# Substitutions in a nanobody modelled against a phosphoribosyltransferase domain-containing protein

Target, a phosphoribosyltransferase domain-containing protein from Candidatus Melainabacteria: MKFLDRATAGRRLAKVVSERKKTFPSGQDGSGEIIVVGLPRGGVPVAFEVAKSLNCPLEIITSKKLSYPGQPEYAIGAVSSDGFVVLNPNIPQTSDWQDYVDGERKRLRKETLANEERLYRLAGRERCTKYDGKCVIIVDDGIATGMTAIAAIETARARGAAAVYLAAPVICRESFFELNEHCNGLIACEVPEVFESVGYYYVNFQQTLDDEVVEALREKLPPVHNHAVRKSSVNSIG

Starting nanobody binder, numbered sequentially rather than by an antibody scheme: QVQLQESGGGLVQPGGSLRLSCAASGTISSSPSMGWYRQAPGKERELVASISKSGYKAYAESVEGRFTISRDNVKNTLYLQMNSLKPEDTAMYYCRDYKSMSWGQGTQVTVSS

Predicted structure:
Amino acid sequence: MKFLDRATAGRRLAKVVSERKKTFPSGQDGSGEIIVVGLPRGGVPVAFEVAKSLNCPLEIITSKKLSYPGQPEYAIGAVSSDGFVVLNPNIPQTSDWQDYVDGERKRLRKETLANEERLYRLAGRERCTKYDGKCVIIVDDGIATGMTAIAAIETARARGAAAVYLAAPVICRESFFELNEHCNGLIACEVPEVFESVGYYYVNFQQTLDDEVVEALREKLPPVHNHAVRKSSVNSIG
Amino acid sequence: QVQLQESGGGLVQPGGSLRLSCAASGTISSSPSMGWYRQAPGKERELVASISKSGYKAYAESVEGRFTISRDNVKNTLYLQMNSLKPEDTAMYYCRDYKSMSWGQGTQVTVSS
């Protein structure tokens, strides 16, 4: 099966998410409130369709893959805009491993944070990094290995998320089992055993442009509601 | 409901080491991902490290290379090995079971010369 494009895949994913949200934890402290978080760039058009369908806030989390020394195509982990490093435990370490990882983390964090802030600035909207008590749905256009998704999951938790779900129109079956250990649940339209690439599942899979991300962030969706902290305003039941 | 109890905190000099433990009263196998958080006075609680059942690990930038998270599923115990401790690591440390969303009561780590 192939999706026509990311928007079409997003609308199909939104239907699956809408059914699955019936099983999401609900609570009295806003734990049932949903934030949709898109992974730029390709995940954002998909996330927008999900957020629109649910009438939920849309945010983004940026991350970049961390590559093996001297091998830019060999991904060994990811670094998020909040500086979280996710490393594959099965990668052989070199003698300079810690210095290499530390240097790449600092460089990649700076790049991802600058890009995240720039996208919000271009959209003319406030960046929300406080997800306290929220149910976060992280959305990508497809997931092969999932290292950037894991980095985003950890970032959502660091931002206070009560629960974190991962959603994509297509998720590699092998990665599905691994990723299920990193979040509260996975949501997909397709989970193929034989996985070519994310683009194989799309008729139109052109690179998503920054303008498309900016346009999605500008749309009239609800903002994230974070109540002012009222520590002394506890309810008296009695 | 999973009950979590942290231990192993204490007072240590800069450059020193501590090993934190988190004992779970329920089966740890029903909690595929767990993490350590910390909260310094006047600051918000922050994620420090997390680990999946299969051993996939994630670390906050501030602790990468100094802290190591691990788990023992037979003993139902989560660990945090903290090396090269700095004064800014001073905080109450909490473990969390992401599936049940339970928190422990915390163990204090103080790094002071």

All structures and binding changes described here were computed from a prediction of each variant's interface, not measured.

## 1. S54→I and Y56→A

The variant carrying S54→I and Y56→A looked like a far worse predicted binder than its parent, the starting nanobody. Both positions lay in CDR2. In the parent, S54 hydrogen-bonded to target E178 and, through its backbone, to target E181, while Y56 rested against target N88, P89, I150, E178 and H182.

Isoleucine has no hydroxyl to offer a carboxylate, and alanine cannot fill the space of an aromatic ring. Either loss could explain why the variant had no reliably modelled position on the target. The parent was kept.

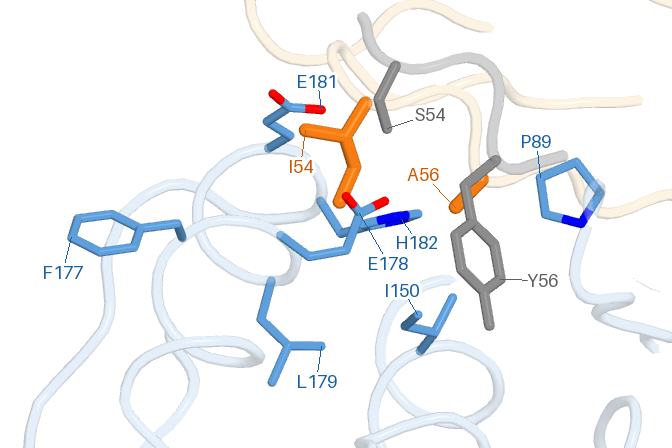
S54→I and Y56→A laid onto the parent's pose near target P89, I150, E178, E181 and H182, with old side chains gray, new ones orange and target residues blue. In every panel, a dashed line is a polar contact in that particular model; the text counts only contacts that most of the models share.

## 2. Y56→R

Grafting Y56→R onto the parent greatly loosened its predicted grip on the target, and no credible complex emerged. Arginine might in principle have paired with target E178, but the tyrosine it replaced also lay against the nonpolar target residues P89 and I150. A flexible, charged chain was probably a poor substitute for a broad ring in this partly hydrophobic site. The substitution was dropped.

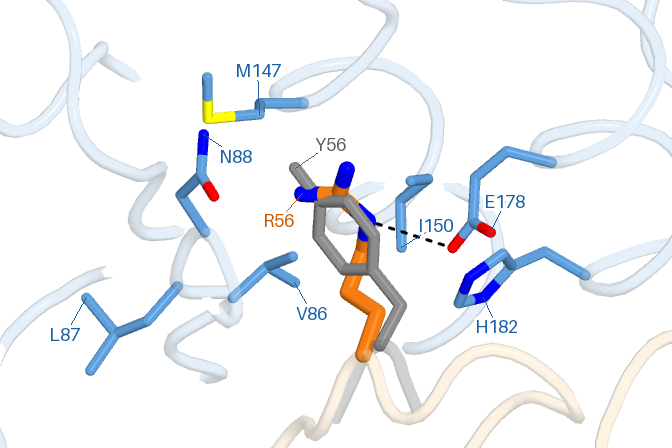
Y56→R among target V86, L87, N88, M147, I150, E178 and H182.

## 3. A58→Y and Y59→W

A58→Y and Y59→W in the binder, when compared with the parent, produced much looser predicted binding. In the parent's CDR2, the methyl group of A58 sat against target E154, and Y59 only grazed target G83, F84 and V85.

The variant could not be placed with confidence. Both side chains had grown, so crowding between the target's helix and strand was plausible, although neither substitution could be blamed individually. Neither was retained.

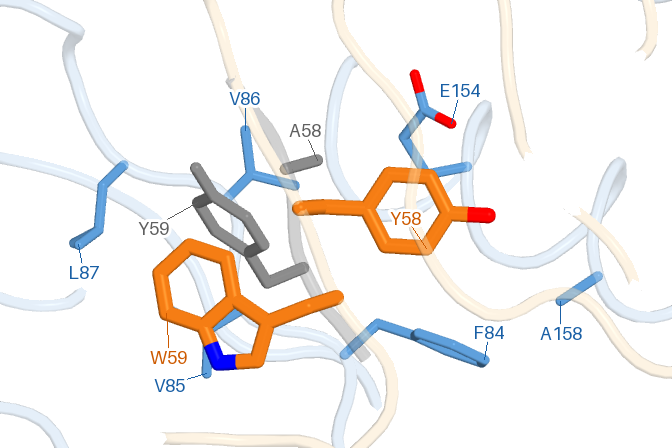
A58→Y and Y59→W beside target F84, V85, V86, L87, E154 and A158.

## 4. G55→A and A58→R

In the prediction, the G55→A and A58→R variant looked like a much worse binder than the parent. G55 of CDR2 had lightly touched target P89, and A58 had met target E154.

The model found no dependable arrangement for the complex. Arginine may have been too long for position 58 despite the neighbouring acid. Alternatively, alanine may have strained the loop at position 55, since glycine permits backbone angles that other residues resist. The parent remained unchanged.

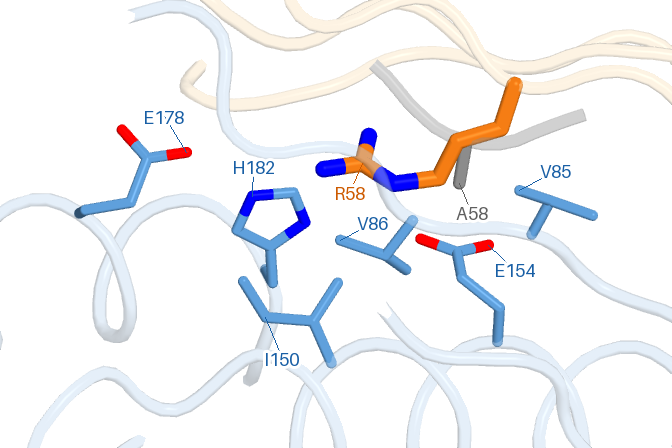
A58→R with target V85, V86, I150, E154, E178 and H182.

## 5. S50→N

Introducing S50→N into the parent loosened its modelled grip on the target. S50, in CDR2, had hydrogen-bonded to target E154, whereas the asparagine variant had no trustworthy bound structure. An amide can also donate a hydrogen bond, but it is larger than a hydroxyl and holds its donor farther from the backbone. The geometry probably favored serine, which was kept.

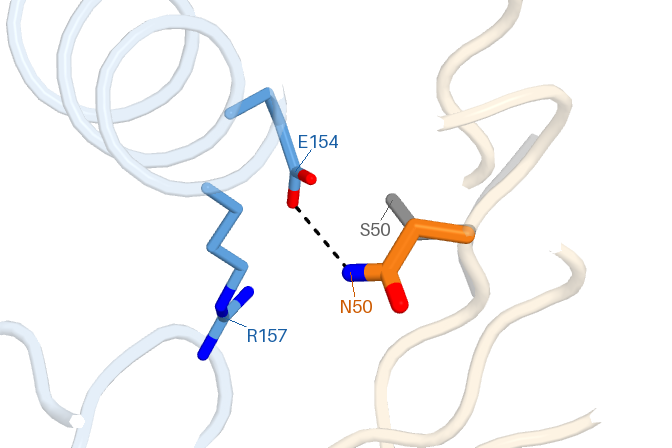
S50→N near target E154 and R157.

## 6. A58→G

A58→G in the binder produced predicted binding roughly equivalent to the parent's. Removing the methyl group gave up the contact with target E154 and left the glycine skimming target F84, V85 and V86.

Elsewhere, binder Y56 reached target M147, binder K57 formed a backbone-to-backbone hydrogen bond with target L87, and binder E64 met target V85. These gains may have balanced the loss. With no clear advantage, the substitution was not carried forward.

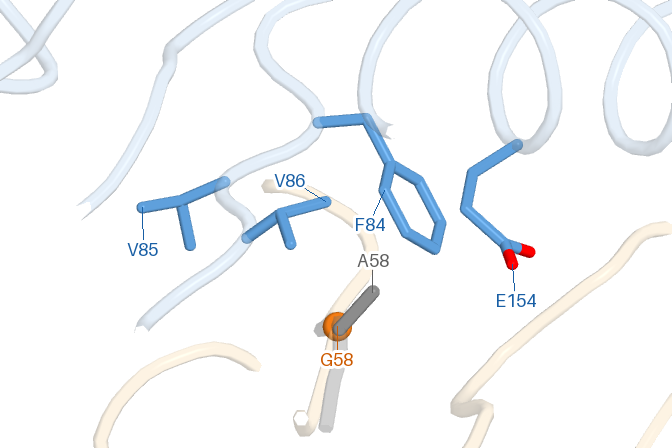
A58→G beside target F84, V85, V86 and E154.

## 7. K53→N and R96→M

The K53→N and R96→M variant was predicted to be a worse binder than the parent. K53 of CDR2 had lain against target E181, while R96 of CDR3 had made only glancing contact with target A161 and A162.

Each substitution removed a positive charge, and the variant's placement was uncertain. Losing a lysine beside a glutamate may have mattered, but its effect could not be separated from that of losing the arginine. Both substitutions were discarded.

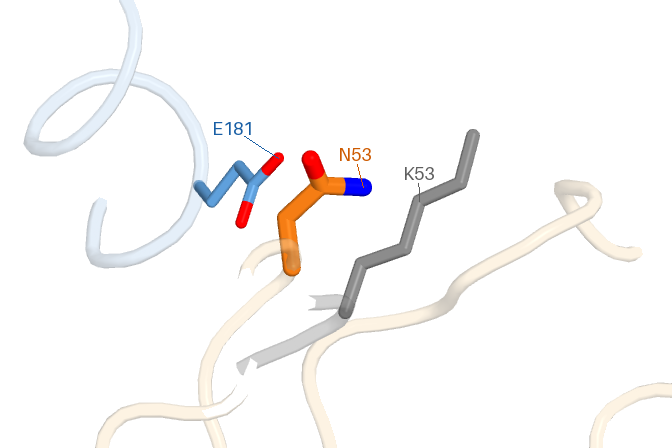
K53→N laid onto the parent's pose beside target E181.

## 8. Y56→W

Grafting Y56→W onto the parent greatly improved its predicted grip on the target. Tryptophan preserved the tyrosine's contacts with target N88, P89, I150, E178 and H182, and extended them to V86, L87 and M147. It also hydrogen-bonded to target E178. Farther away, framework residue E64 of the binder gained a hydrogen bond to target Q98.

The indole appeared to suit both aspects of this site, with a wide face for the hydrophobic residues and an NH group for the acid. A need for aromatic surface would also fit the poor predictions for the alanine and arginine variants. This design became the parent.

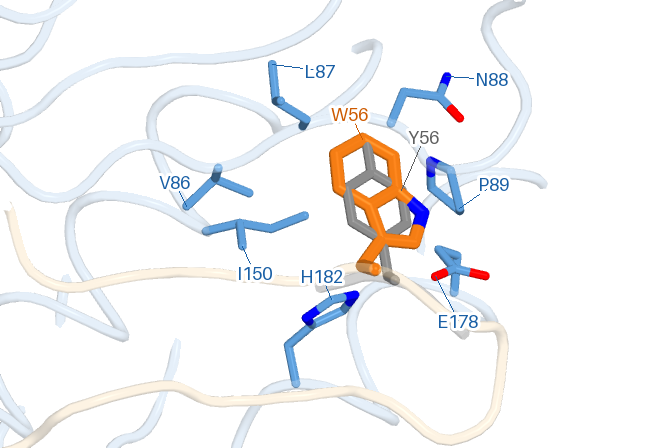
Y56→W among target V86, L87, N88, P89, I150, E178 and H182.

## 9. S33→N

S33→N in the binder, when compared with the new parent, produced far looser predicted binding. S33, in CDR1, had sat at the edge of contact with target R157, E181 and H182. Asparagine hydrogen-bonded to the backbone of target E181 and pressed against H182.

These added contacts did not explain the decline. Burying a larger polar group may have cost more than the new bond returned. Serine was retained.

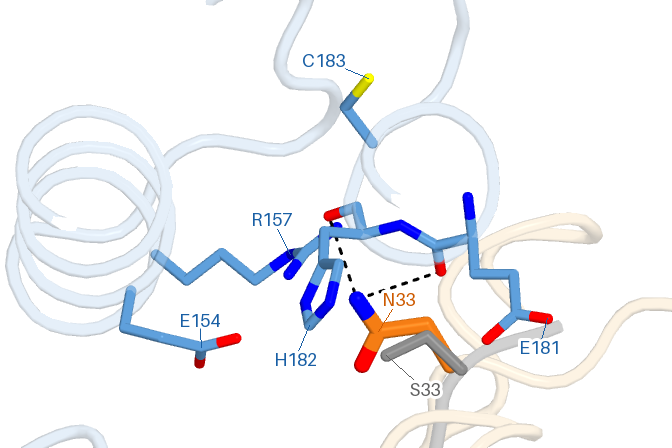
S33→N near target E154, R157, E181, H182 and C183.

## 10. S33→N and K99→R

The variant combining S33→N with K99→R looked like a worse predicted binder than the parent. This time N33 only brushed target E154, R157, E181 and H182. In CDR3, K99 had scarcely reached target N184, whereas R99 hydrogen-bonded to the backbone of target N180.

The decline was smaller than with S33→N alone, suggesting that arginine offset some of the cost. Neither substitution was adopted from this design.

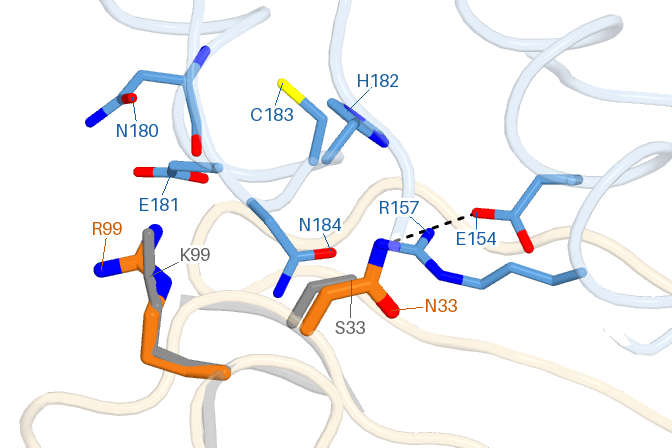
S33→N and K99→R with target E154, R157, N180, E181, H182, C183 and N184.

## 11. K57→T

Placing K57→T in the parent left its modelled grip on the target essentially unchanged. K57, in CDR2, had formed a backbone-to-backbone hydrogen bond with target L87. Threonine made only faint contact with target V85, V86 and L87, and the bond between binder E64 and target Q98 also disappeared.

Apparently neither hydrogen bond was decisive, and the lysine side chain contributed little. The parent was kept.

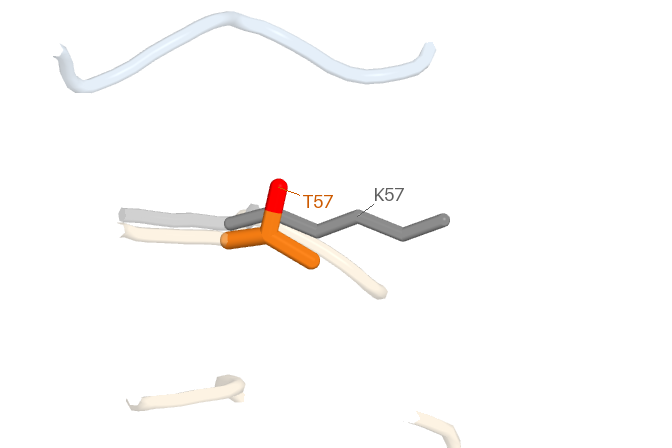
K57→T, with no target residue close enough to be drawn.

## 12. Y98→N and K99→R

Y98→N and K99→R in the binder together produced tighter predicted binding than the parent showed. At CDR3 position 98, asparagine preserved both the tyrosine's contact with target R157 and its main-chain hydrogen bond to target N184, so the ring seemed dispensable.

R99, replacing a lysine that hardly touched the target, hydrogen-bonded to the backbones of target N180 and C183 and used its own backbone to bond to target N184. Binder M101 also met target A163, although binder R96 came close to the like-charged target R157.

Arginine's guanidinium group can donate to several carbonyls at once, which plausibly suited the end of this target helix. Neither substitution was tested alone, however, so the gain belonged to the pair. This design became the parent.

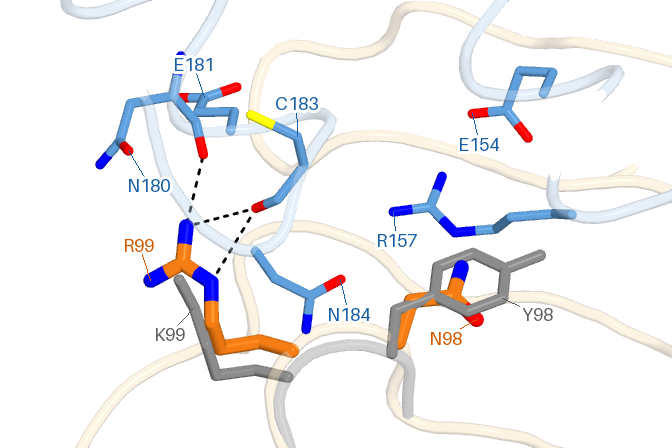
Y98→N and K99→R beside target E154, R157, N180, E181, C183 and N184.

## 13. P32→R and A58→W

The P32→R and A58→W variant was expected to be a far worse binder than the parent. P32 of CDR1 had rested on target E181, and A58 on target E154.

No convincing complex was obtained. Arginine offered a charge complementary to target E181 but removed proline's constraint on the loop, while tryptophan again put a bulky group at position 58. Either could have been responsible, and both were discarded.

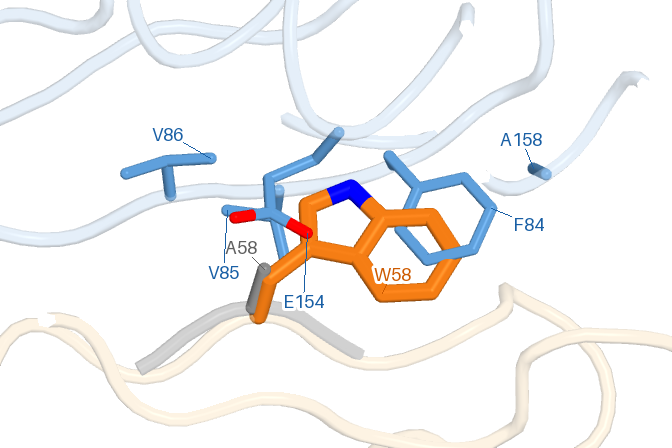
A58→W laid onto the parent's pose near target F84, V85, V86, E154 and A158.

## 14. A58→G

Grafting A58→G onto the current parent improved its predicted grip on the target. As in design 6, the contact with target E154 gave way to a light touch on target F84, V85 and V86.

The local contacts therefore did not explain why a previously neutral substitution now helped. With W56 nearby, the extra room or flexibility may have let CDR2 settle more comfortably, although CDR3 had changed too. This design became the parent.

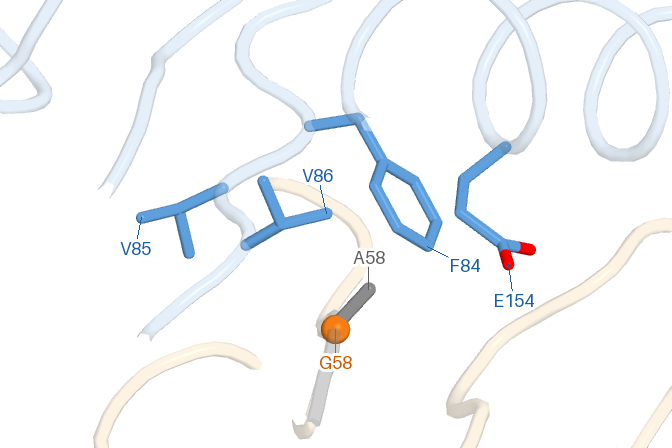
A58→G next to target F84, V85, V86 and E154.

## 15. Y59→F

Y59→F in the binder, when compared with the parent, produced about equivalent predicted binding. Phenylalanine kept the backbone-to-backbone hydrogen bond that Y59 made with target V85 and also packed against that valine. Binder K53 gained a main-chain hydrogen bond to target E181.

The tyrosine hydroxyl thus seemed unnecessary, as would be expected for a residue bonding through its backbone. The substitution offered no clear benefit and was not retained.

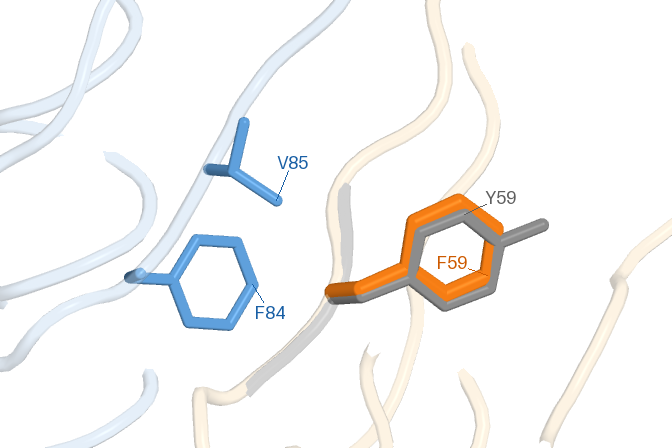
Y59→F beside target F84 and V85.

## The resulting nanobody

Design 14 was the best overall, carrying Y56→W, A58→G, Y98→N and K99→R. Its interface was modelled with confidence, and its predicted binding was far better than that of the starting nanobody.

Final sequence: QVQLQESGGGLVQPGGSLRLSCAASGTISSSPSMGWYRQAPGKERELVASISKSGWKGYAESVEGRFTISRDNVKNTLYLQMNSLKPEDTAMYYCRDNRSMSWGQGTQVTVSS

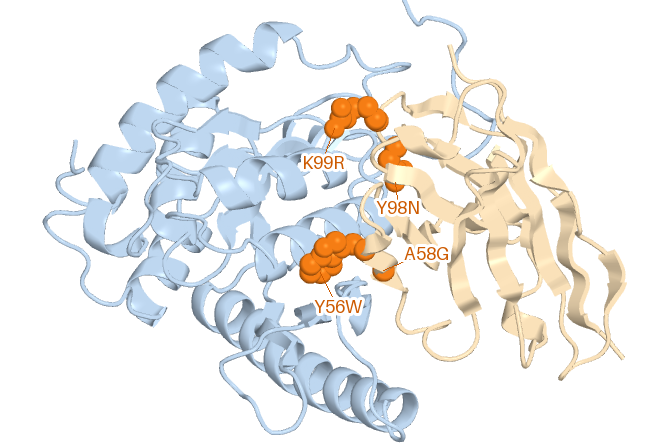
The whole final complex, with the target pale blue, the binder pale orange and side chains that differ from the start as orange spheres.

## What the target favored

The predictions favored an interface centred on CDR2. Binder position 56 called for a large aromatic, with tryptophan covering the target's hydrophobic residues while bonding to its E178. Serines at binder positions 50 and 54 supplied compact donors for target E154 and E178. Position 58 was best kept small, and positions 57 and 59 paired with the target's strand through their backbones, tolerating threonine and phenylalanine respectively.

In CDR3, the predictions favored N98 together with R99, whose side chain reached the backbone of target N180 and C183. In the framework, binder L47 and A60 packed against target F84, while binder E61 formed salt bridges with target R105 and R109, and binder E64 with target R105. These framework positions were never varied.

The predictions argued against arginine at binder position 56 and asparagine at 33 or 50. Every design with a bulky residue at 58 also fared much worse, though each carried a second substitution. Opposite charges and extra hydrogen bonds did not guarantee a predicted gain, and a side chain's fit to the available space appeared to matter as much.